# Mutating a nanobody against an IrrE N-terminal-like domain

Target, an IrrE N-terminal-like domain-containing protein from a Gammaproteobacteria bacterium: MSFYLQVPDLVEYCRTELKIPDTTLISIEYEDLSDEGVKGWAIDSAEDGEYDIEIDRNLGQEETLMTVCHEMVHVSQMYHGKEIDEEEAVEKEKILLDGFNQFQAYQYELNV

Starting nanobody binder, numbered sequentially along the chain: EVQLVESGGGLVQAGGSLRLSCVASGIDDEDQVMAWYRQPPGNERDWVATIYGVEPVDADSVKGRFTVSRDNAKNTLYLQMNSLEPEDTATYYCWDLMSSIWGQGTLVTVSS

The predicted pose of the binder on its target:
């Protein structure tokens, strides 16, 4: 299975934990970012309540999901009017991904 | 304003037990993700356990010995530590995911 299929659910999980309301539009794009030297980034779009996340399409599964969590922290920072803080994103990304994986395992057991 | 205050640390013999408390103020969400970390003397801070709502996850190094729990009526996060070993000697910190706030820490010393 393509691990990109998990990304919408991961975004919704992060949205809940980071208090980003469902009325906020978040789009995910996969781009070749190797020349930029980053795994991903979050962009405050021109429209209020809209954010774009770009993820390096060359990443493997774990790095892709971790980078989504990382960038969702930046979306939370921007939504809540905070300064961008990379240390915060690094602190939170693993906790978010671990929580998502635990939630997904529980949901799978209920549906089997 | 989020404030976290840890207590319950002290000197204990190997094999003993302690319960740490983290009294939280300024957190209104009963399902807030919170965690315990510890910093052994001269070492980096290590993750110990996280609570996702009411569902705990703990590190392999403390699995089966430590139990994290939450009492929402008291706005308090607990860490029950059993079968303590000298390697558990550390300053223990409470952490709140949404605010990124750390408590001041409480020292636990486990003697052989």
């Amino acid at each position: 299975m393509s691990f990109y299929l998990q990304v919408p659910d991961l975004v919704e999980y992060c949205r809940t934990e980071l208090k980003i309301p469902d009325t906020t539009l978040i789009s995910i794009e996969y781009e070749d970012l190797s020349d930029e030297g980053v795994k991903g980034w979050a962009i405050d779009s021109a429209e209020d309540g809209e954010y774009d996340i770009e993820i390096d399409r060359n990443l493997g599964q774990e790095e892709t999901l971790m980078t989504v969590c990382h960038e969702m922290v930046h979306v939370s920072q921007m939504y809540h009017g905070k300064e961008i803080d990379e240390e915060e994103a690094v602190e939170k990304e693993k906790i978010l991904l671990d929580g998502f994986n635990q939630f997904q395992a529980y949901q799978y057991e209920l549906n089997v | 304003e989020v404030q976290l205050v840890e207590s319950g640390g002290g000197l204990v013999q190997a094999g003993g037990s302690l319960r740490l408390s983290c009294v939280a103020s300024g957190i209104d969400d009963e399902d807030q993700v919170m965690a315990w970390y510890r910093q052994p003397p001269g070492n980096e801070r290590d993750w110990v356990a996280t609570i996702y709502g009411v569902e705990p996850v703990d590190a392999d190094s403390v699995k089966g010995r430590f139990t994290v729990s939450r009492d929402n009526a008291k706005n308090t996060l607990y860490l029950q530590m059993n079968s303590l070993e000298p390697e558990d000697t550390a300053t223990y910190y409470c952490w709140d995911l949404m605010s990124s706030i750390w408590g001041q820490g409480t020292l636990v010393t486990v003697s052989s």

All structures and binding effects here are predicted from modelled interfaces, not measured.

## Round 1: p.Tyr52Leu + p.Glu55Leu + p.Met98Ser

In the binder's CDR2, Tyr52 lies against target Ile95 and Gly99 and hydrogen-bonds to their backbone, while Glu55 grazes target Gln102. In CDR3, Met98 contacts target Leu18, Lys19 and His80, and its backbone bonds to Lys92. Is this variant predicted to bind worse than the starting design?

Result: Yes, far worse, so the start remains the current lead. No reliable binding arrangement emerges. Removing an aromatic ring and shortening a hydrophobic side chain could both cost contact, but the three effects cannot be separated.

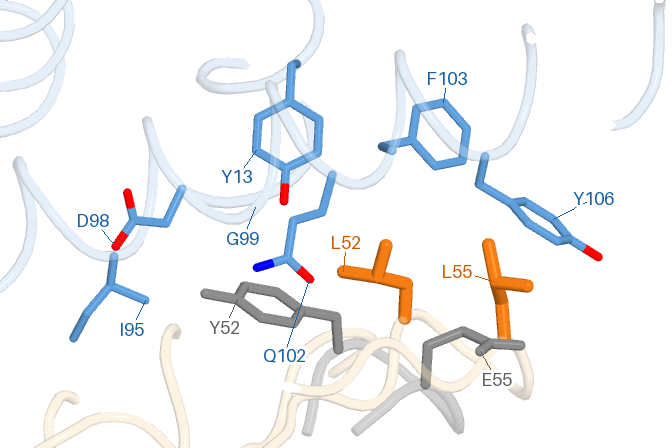
Close-up of p.Tyr52Leu + p.Glu55Leu near target Ile95, Gly99 and Gln102, with old side chains gray, new ones orange and target residues blue. Each close-up shows one of several predicted models, with close polar atoms joined by dashes; some don't hold up in repeat predictions, and the text doesn't count them.

## Round 2: p.Tyr52Phe + p.Pro56Trp + p.Leu97Val

Binder Tyr52 bonds to the target helix, while Pro56 in CDR2 has no stable contact. Leu97 in CDR3 rests on target Lys92 and Ile95, with a backbone hydrogen bond to Lys92. With these mutations, would predicted binding get stronger?

Result: No, it would weaken greatly, and the lead stands. The binder cannot be placed with confidence. The missing hydroxyl, altered loop flexibility or shorter valine could each contribute.

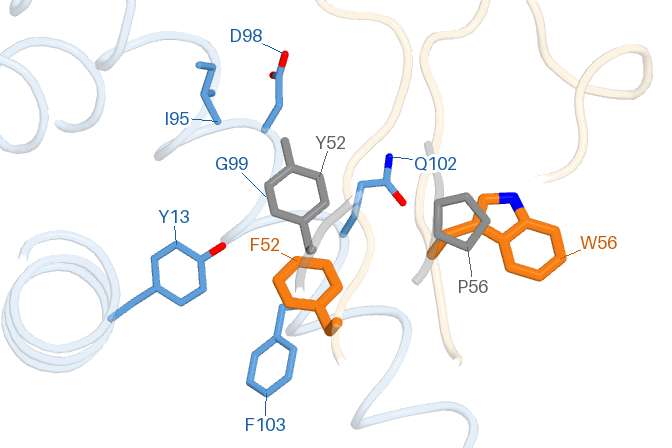
Close-up of p.Tyr52Phe + p.Pro56Trp near target Ile95, Gly99 and Gln102.

## Round 3: p.Thr50Trp

Binder Thr50, in CDR2, only brushes target Ile95. Is tryptophan here expected to damage the interface?

Result: Yes, predicted binding suffers badly, and the mutation is dropped. The modelled complex is too uncertain to show contacts. Plausibly, the large indole does not fit beside the target helix.

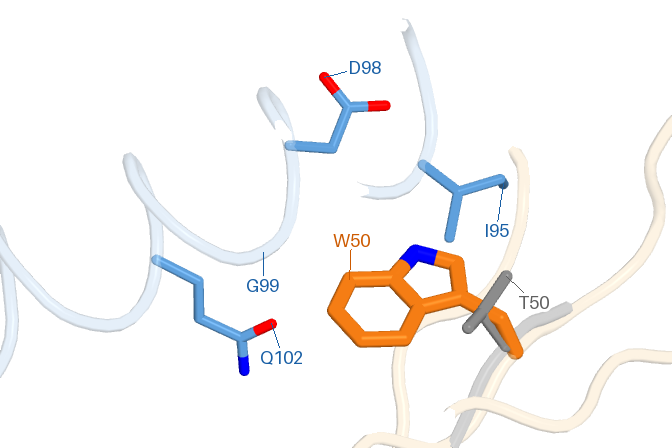
Close-up of p.Thr50Trp laid onto the earlier pose, near target Ile95, Asp98 and Gly99.

## Round 4: p.Tyr52Gln

Here binder Tyr52, the ring against target Ile95 and Gly99, changes alone. Does glutamine reduce predicted affinity?

Result: Yes, it seems to fall sharply, so tyrosine stays. Again no dependable pose appears. Glutamine can hydrogen-bond, but probably cannot replace a rigid ring that both covers the helix and positions a hydroxyl at its backbone.

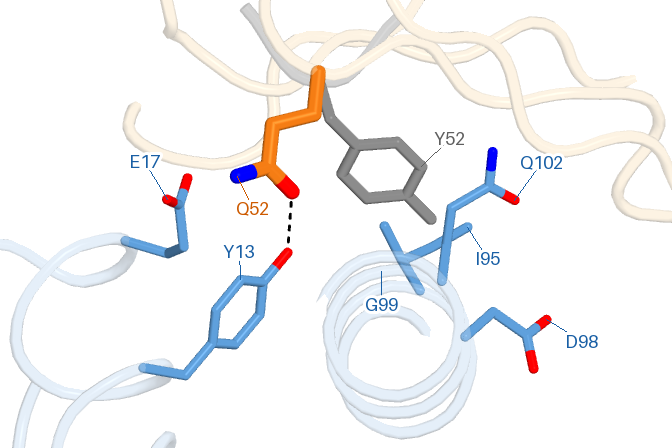
Close-up of p.Tyr52Gln near target Ile95, Asp98 and Gly99.

## Round 5: p.Leu97Phe

Binder Leu97 sits against target Lys92 and Ile95. Does phenylalanine improve or worsen predicted binding?

Result: It improves it greatly, and this variant becomes the current lead. Phe97 keeps those contacts and the backbone bond to Lys92, and also reaches target Glu17, Leu18 and Leu96. The larger ring likely fills a mostly hydrophobic space between two helices. Elsewhere, binder Trp47 meets target Lys94, while binder Asp29 loses its salt bridge to target Lys19.

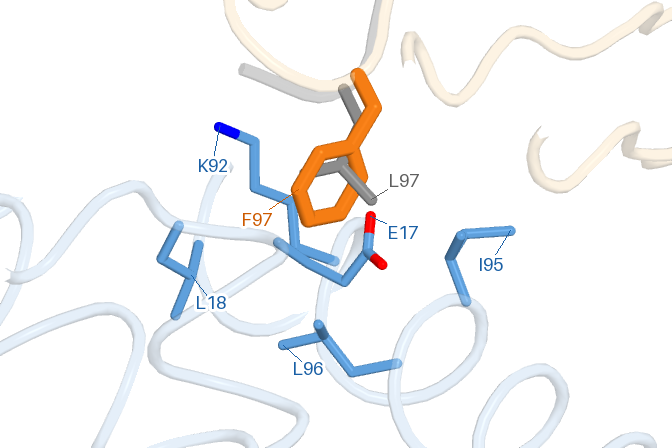
Close-up of p.Leu97Phe among target Glu17, Leu18, Lys92, Ile95 and Leu96.

## Round 6: p.Gln32His

Binder Gln32, in CDR1, makes no consistent target contact. Is the histidine variant predicted to bind worse than the current lead?

Result: No, it is about equivalent and is not kept. His32 also stays clear of the target, which probably explains the indifference.

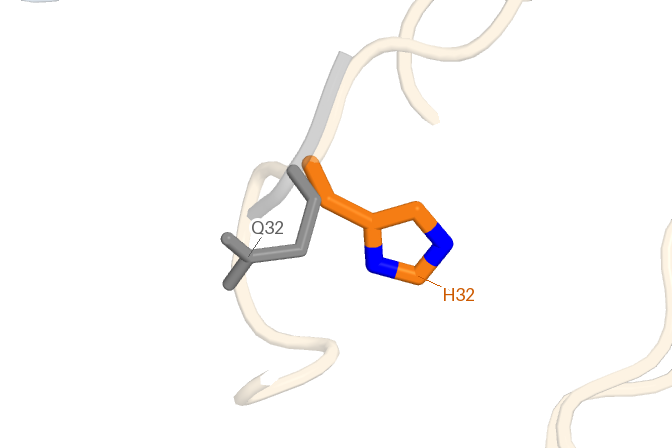
Close-up of p.Gln32His, with no target residue near enough to draw.

## Round 7: p.Glu55Gly

In the current lead, binder Glu55 has no lasting contact with the target. With glycine here, would predicted binding get stronger?

Result: Yes, it would, making this the new lead. Gly55 merely skims target Gln102, but neighbouring binder Val54 now settles against target Gln102 and Phe103, and the Asp29 salt bridge to target Lys19 returns. Glycine may let CDR2 bend closer; removing a negative charge near an acidic target could also help.

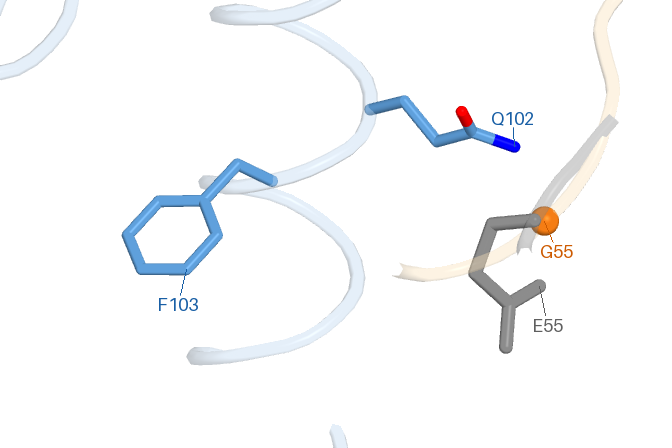
Close-up of p.Glu55Gly near target Gln102 and Phe103.

## Round 8: p.Asp28Ile

Binder Asp28, in CDR1, forms no stable target contact. Is isoleucine here expected to damage the interface?

Result: Yes, predicted binding suffers, so aspartate stays. Ile28 does not engage the target either, and the contacts do not explain the decline.

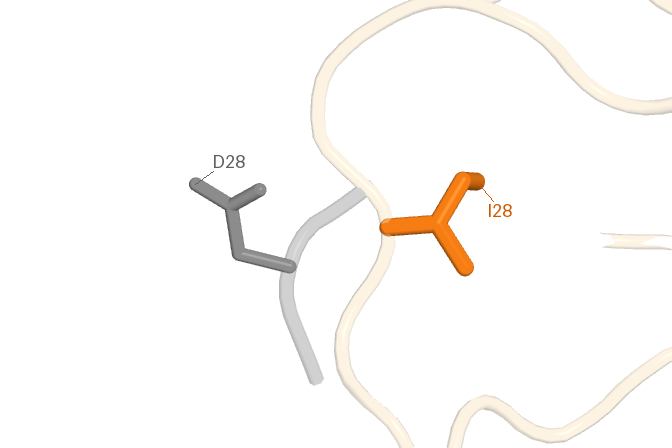
Close-up of p.Asp28Ile, with no target residue within drawing range.

## Round 9: p.Gln32His

This mutation returns in the lead carrying Gly55, where binder Gln32 still lacks a regular target partner. Does it reduce predicted affinity?

Result: No, affinity seems steady, and the lead is unchanged. Histidine again finds no partner.

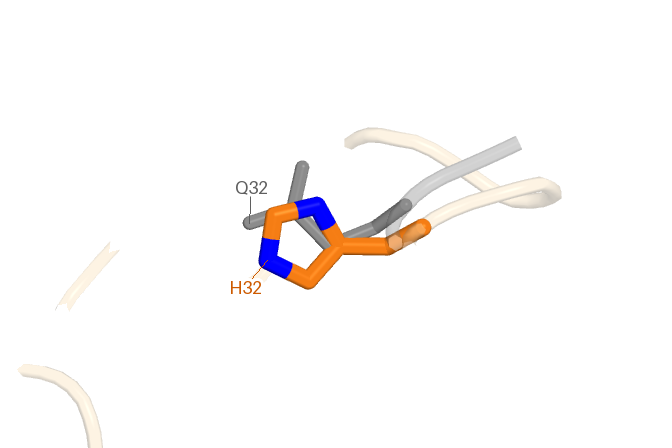
Close-up of p.Gln32His, with no target residue close enough to show.

## Round 10: p.Gly53Leu + p.Val57Leu + p.Met98Phe

In the binder's CDR2, Gly53 has no persistent contact and Val57 leans on target Gln102. In CDR3, Met98 contacts target Leu18 and Lys19, with its backbone bonded to Lys92. Does this combination improve or worsen predicted binding?

Result: It improves it, and all three mutations enter the current lead. Phe98 retains methionine's contacts and adds target His80. Leu57 rests on target Asp98 instead of Gln102, Leu53 finds no partner, and binder Thr50 loses contact with target Ile95. Broader coverage by the ring is a plausible benefit, but no single mutation can be credited.

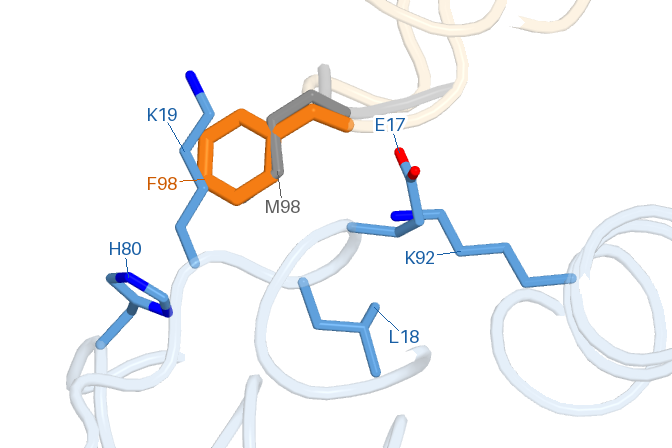
Close-up of p.Met98Phe near target Leu18, Lys19, His80 and Lys92.

## Round 11: p.Val33Ser

Binder Val33, in CDR1, lightly contacts target Glu17 and Ile95. Is the serine variant predicted to bind worse than the current lead?

Result: Yes, far worse, so valine stays. Ser33 hydrogen-bonds to target Glu17, but binder Val54 loses target Gln102 and binder Leu57 loses target Asp98. Valine's hydrophobic bulk may support the neighbouring CDR2 in a way that a small polar group cannot.

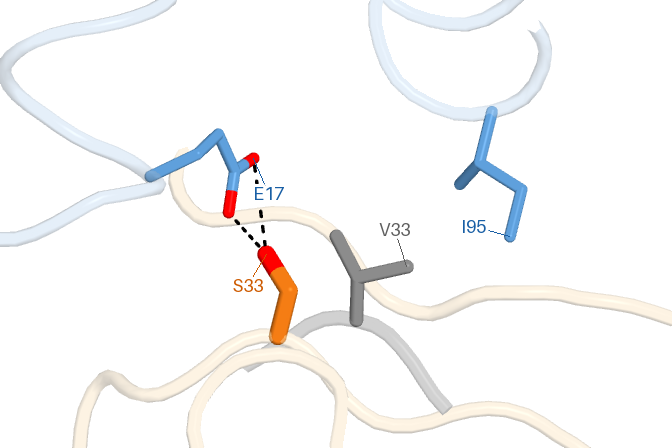
Close-up of p.Val33Ser near target Glu17 and Ile95.

## Round 12: p.Gln32His

In the current lead, binder Gln32 just reaches target Lys19. With histidine here, would predicted binding get stronger?

Result: No, it would stay about the same, and the mutation is not adopted. His32 loses that faint contact, while binder Asp28 and Asp31 form salt bridges to target Lys19. Such exposed charge pairs may add little because water competes for them.

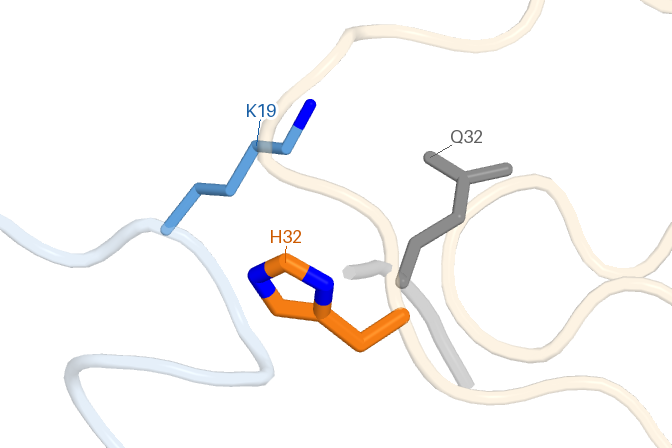
Close-up of p.Gln32His near target Lys19.

## Round 13: p.Asp31Thr

Binder Asp31, in CDR1, has no steady partner in the current lead. Is threonine expected to damage the interface?

Result: No, predicted binding holds, and the lead stays as it is. Thr31 also remains unengaged, suggesting that this charge is dispensable.

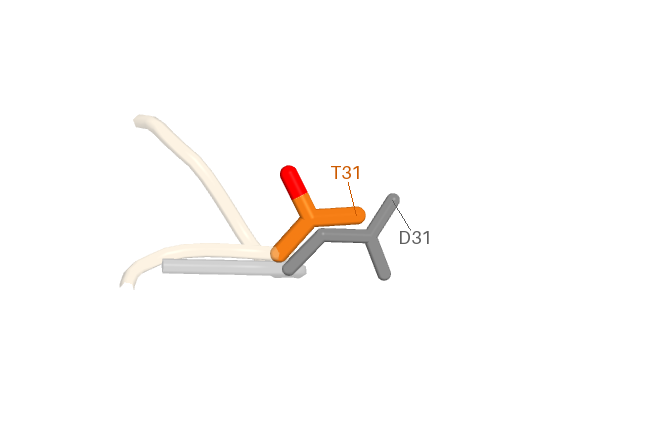
Close-up of p.Asp31Thr, with no target residue near enough to draw.

## Round 14: p.Asp29Ile + p.Asp31Thr + p.Val33Ser

In the current lead's CDR1, neither Asp29 nor Asp31 holds a stable contact, while Val33 brushes target Glu17 and Ile95. Do these mutations reduce predicted affinity?

Result: Yes, it seems to drop steeply, and none is kept. Ile29 has no partner, Thr31 makes a backbone hydrogen bond with target Lys19, and Ser33 bonds to target Glu17. Binder Leu57 again loses target Asp98. Given rounds 11 and 13, serine is the likeliest cause; the effect of Ile29 is unresolved.

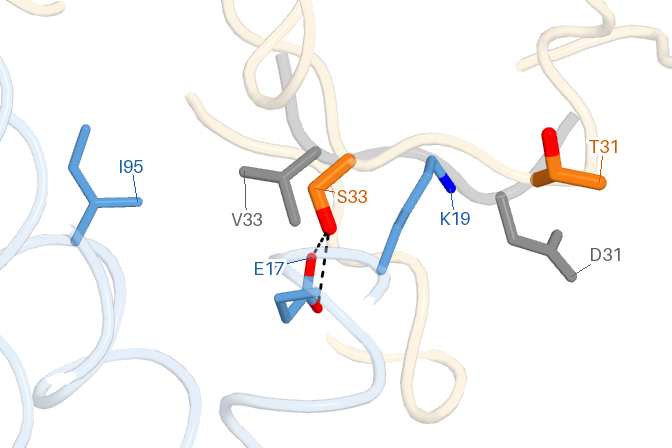
Close-up of p.Asp31Thr + p.Val33Ser near target Glu17, Lys19 and Ile95.

## Round 15: p.Tyr52Trp

Binder Tyr52 now covers target Ile95, Asp98 and Gly99 and hydrogen-bonds to the Ile95 backbone. Does tryptophan improve or worsen predicted binding?

Result: It worsens it greatly, so tyrosine stays. The pose shifts, and Trp52 contacts target Tyr13, Glu17, Ile95, Leu96 and Phe103 without the hydrogen bond. Binder Asp31 gains a backbone bond with target Lys19, and binder Leu53 engages target Thr16 and Glu17. However, binder Val54 loses target Gln102 and Tyr106, and binder Pro56 loses its backbone bond to Gln102. Together with the glutamine variant, this suggests the site needs tyrosine's particular shape and hydroxyl placement.

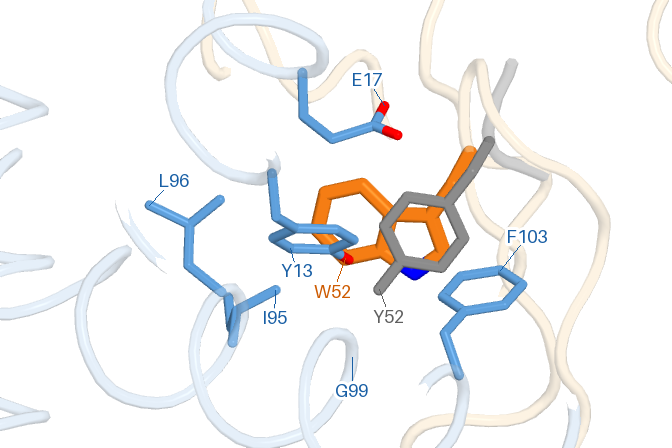
Close-up of p.Tyr52Trp near target Tyr13, Glu17, Ile95, Leu96 and Phe103, with the old binder laid onto the new pose.

## Round 16: p.Ser99Asn

Binder Ser99, in CDR3, has no consistent target contact. Is the asparagine variant predicted to bind worse than the current lead?

Result: No, it is about equivalent and is not carried forward. Asn99 makes no stable contact either, so the exchange probably leaves the interface undisturbed.

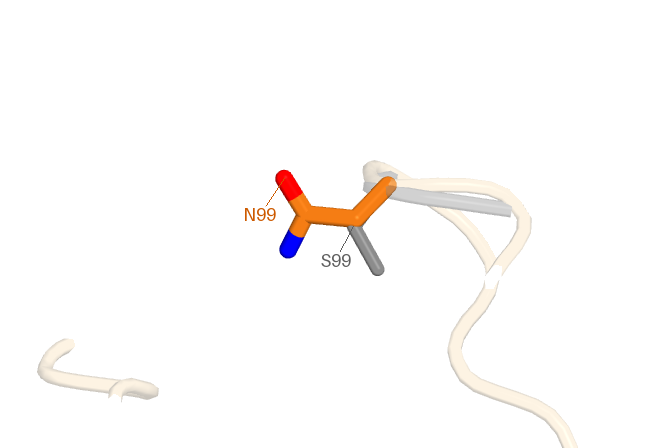
Close-up of p.Ser99Asn, with no target residue close enough to show.

## The final design

The best design is the round 10 lead, carrying p.Gly53Leu + p.Glu55Gly + p.Val57Leu + p.Leu97Phe + p.Met98Phe. It is predicted to bind far better than the start, with a confidently modelled interface.

Final sequence: EVQLVESGGGLVQAGGSLRLSCVASGIDDEDQVMAWYRQPPGNERDWVATIYLVGPLDADSVKGRFTVSRDNAKNTLYLQMNSLEPEDTATYYCWDFFSSIWGQGTLVTVSS

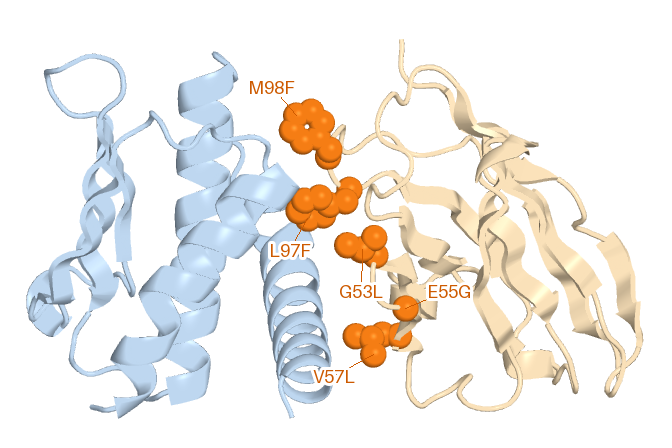
The whole final complex, with the target pale blue, the binder pale orange and side chains that differ from the start as orange spheres.

## What this target wants from a binder

The predictions favor aromatic side chains in CDR3. Binder Phe97, the clearest single gain, fits among target Glu17, Leu18, Lys92, Ile95 and Leu96. Phe98, introduced only in combination, covers target Leu18, Lys19 and His80, and both phenylalanines bond to Lys92 through their backbone. Binder Trp95 lies against target Glu91, Lys92 and Ile95, while the small, polar Ser100 hydrogen-bonds to target Glu88 and Lys92; neither was varied.

In CDR2, the predictions favor tyrosine at 52, against target Ile95, Asp98 and Gly99, and glycine over glutamate at 55. Nonpolar residues follow the same helix: binder Val54 meets target Gln102, Phe103 and Tyr106, Pro56 bonds through its backbone to Gln102, and Leu57 meets Asp98.

The polar swaps tried at binder positions 31, 32 and 99 make little predicted difference. The predictions argue against replacing Tyr52, putting a bulky tryptophan at 50 or isoleucine at 28, and trading hydrophobic Val33 for serine, even though serine offers a new hydrogen bond.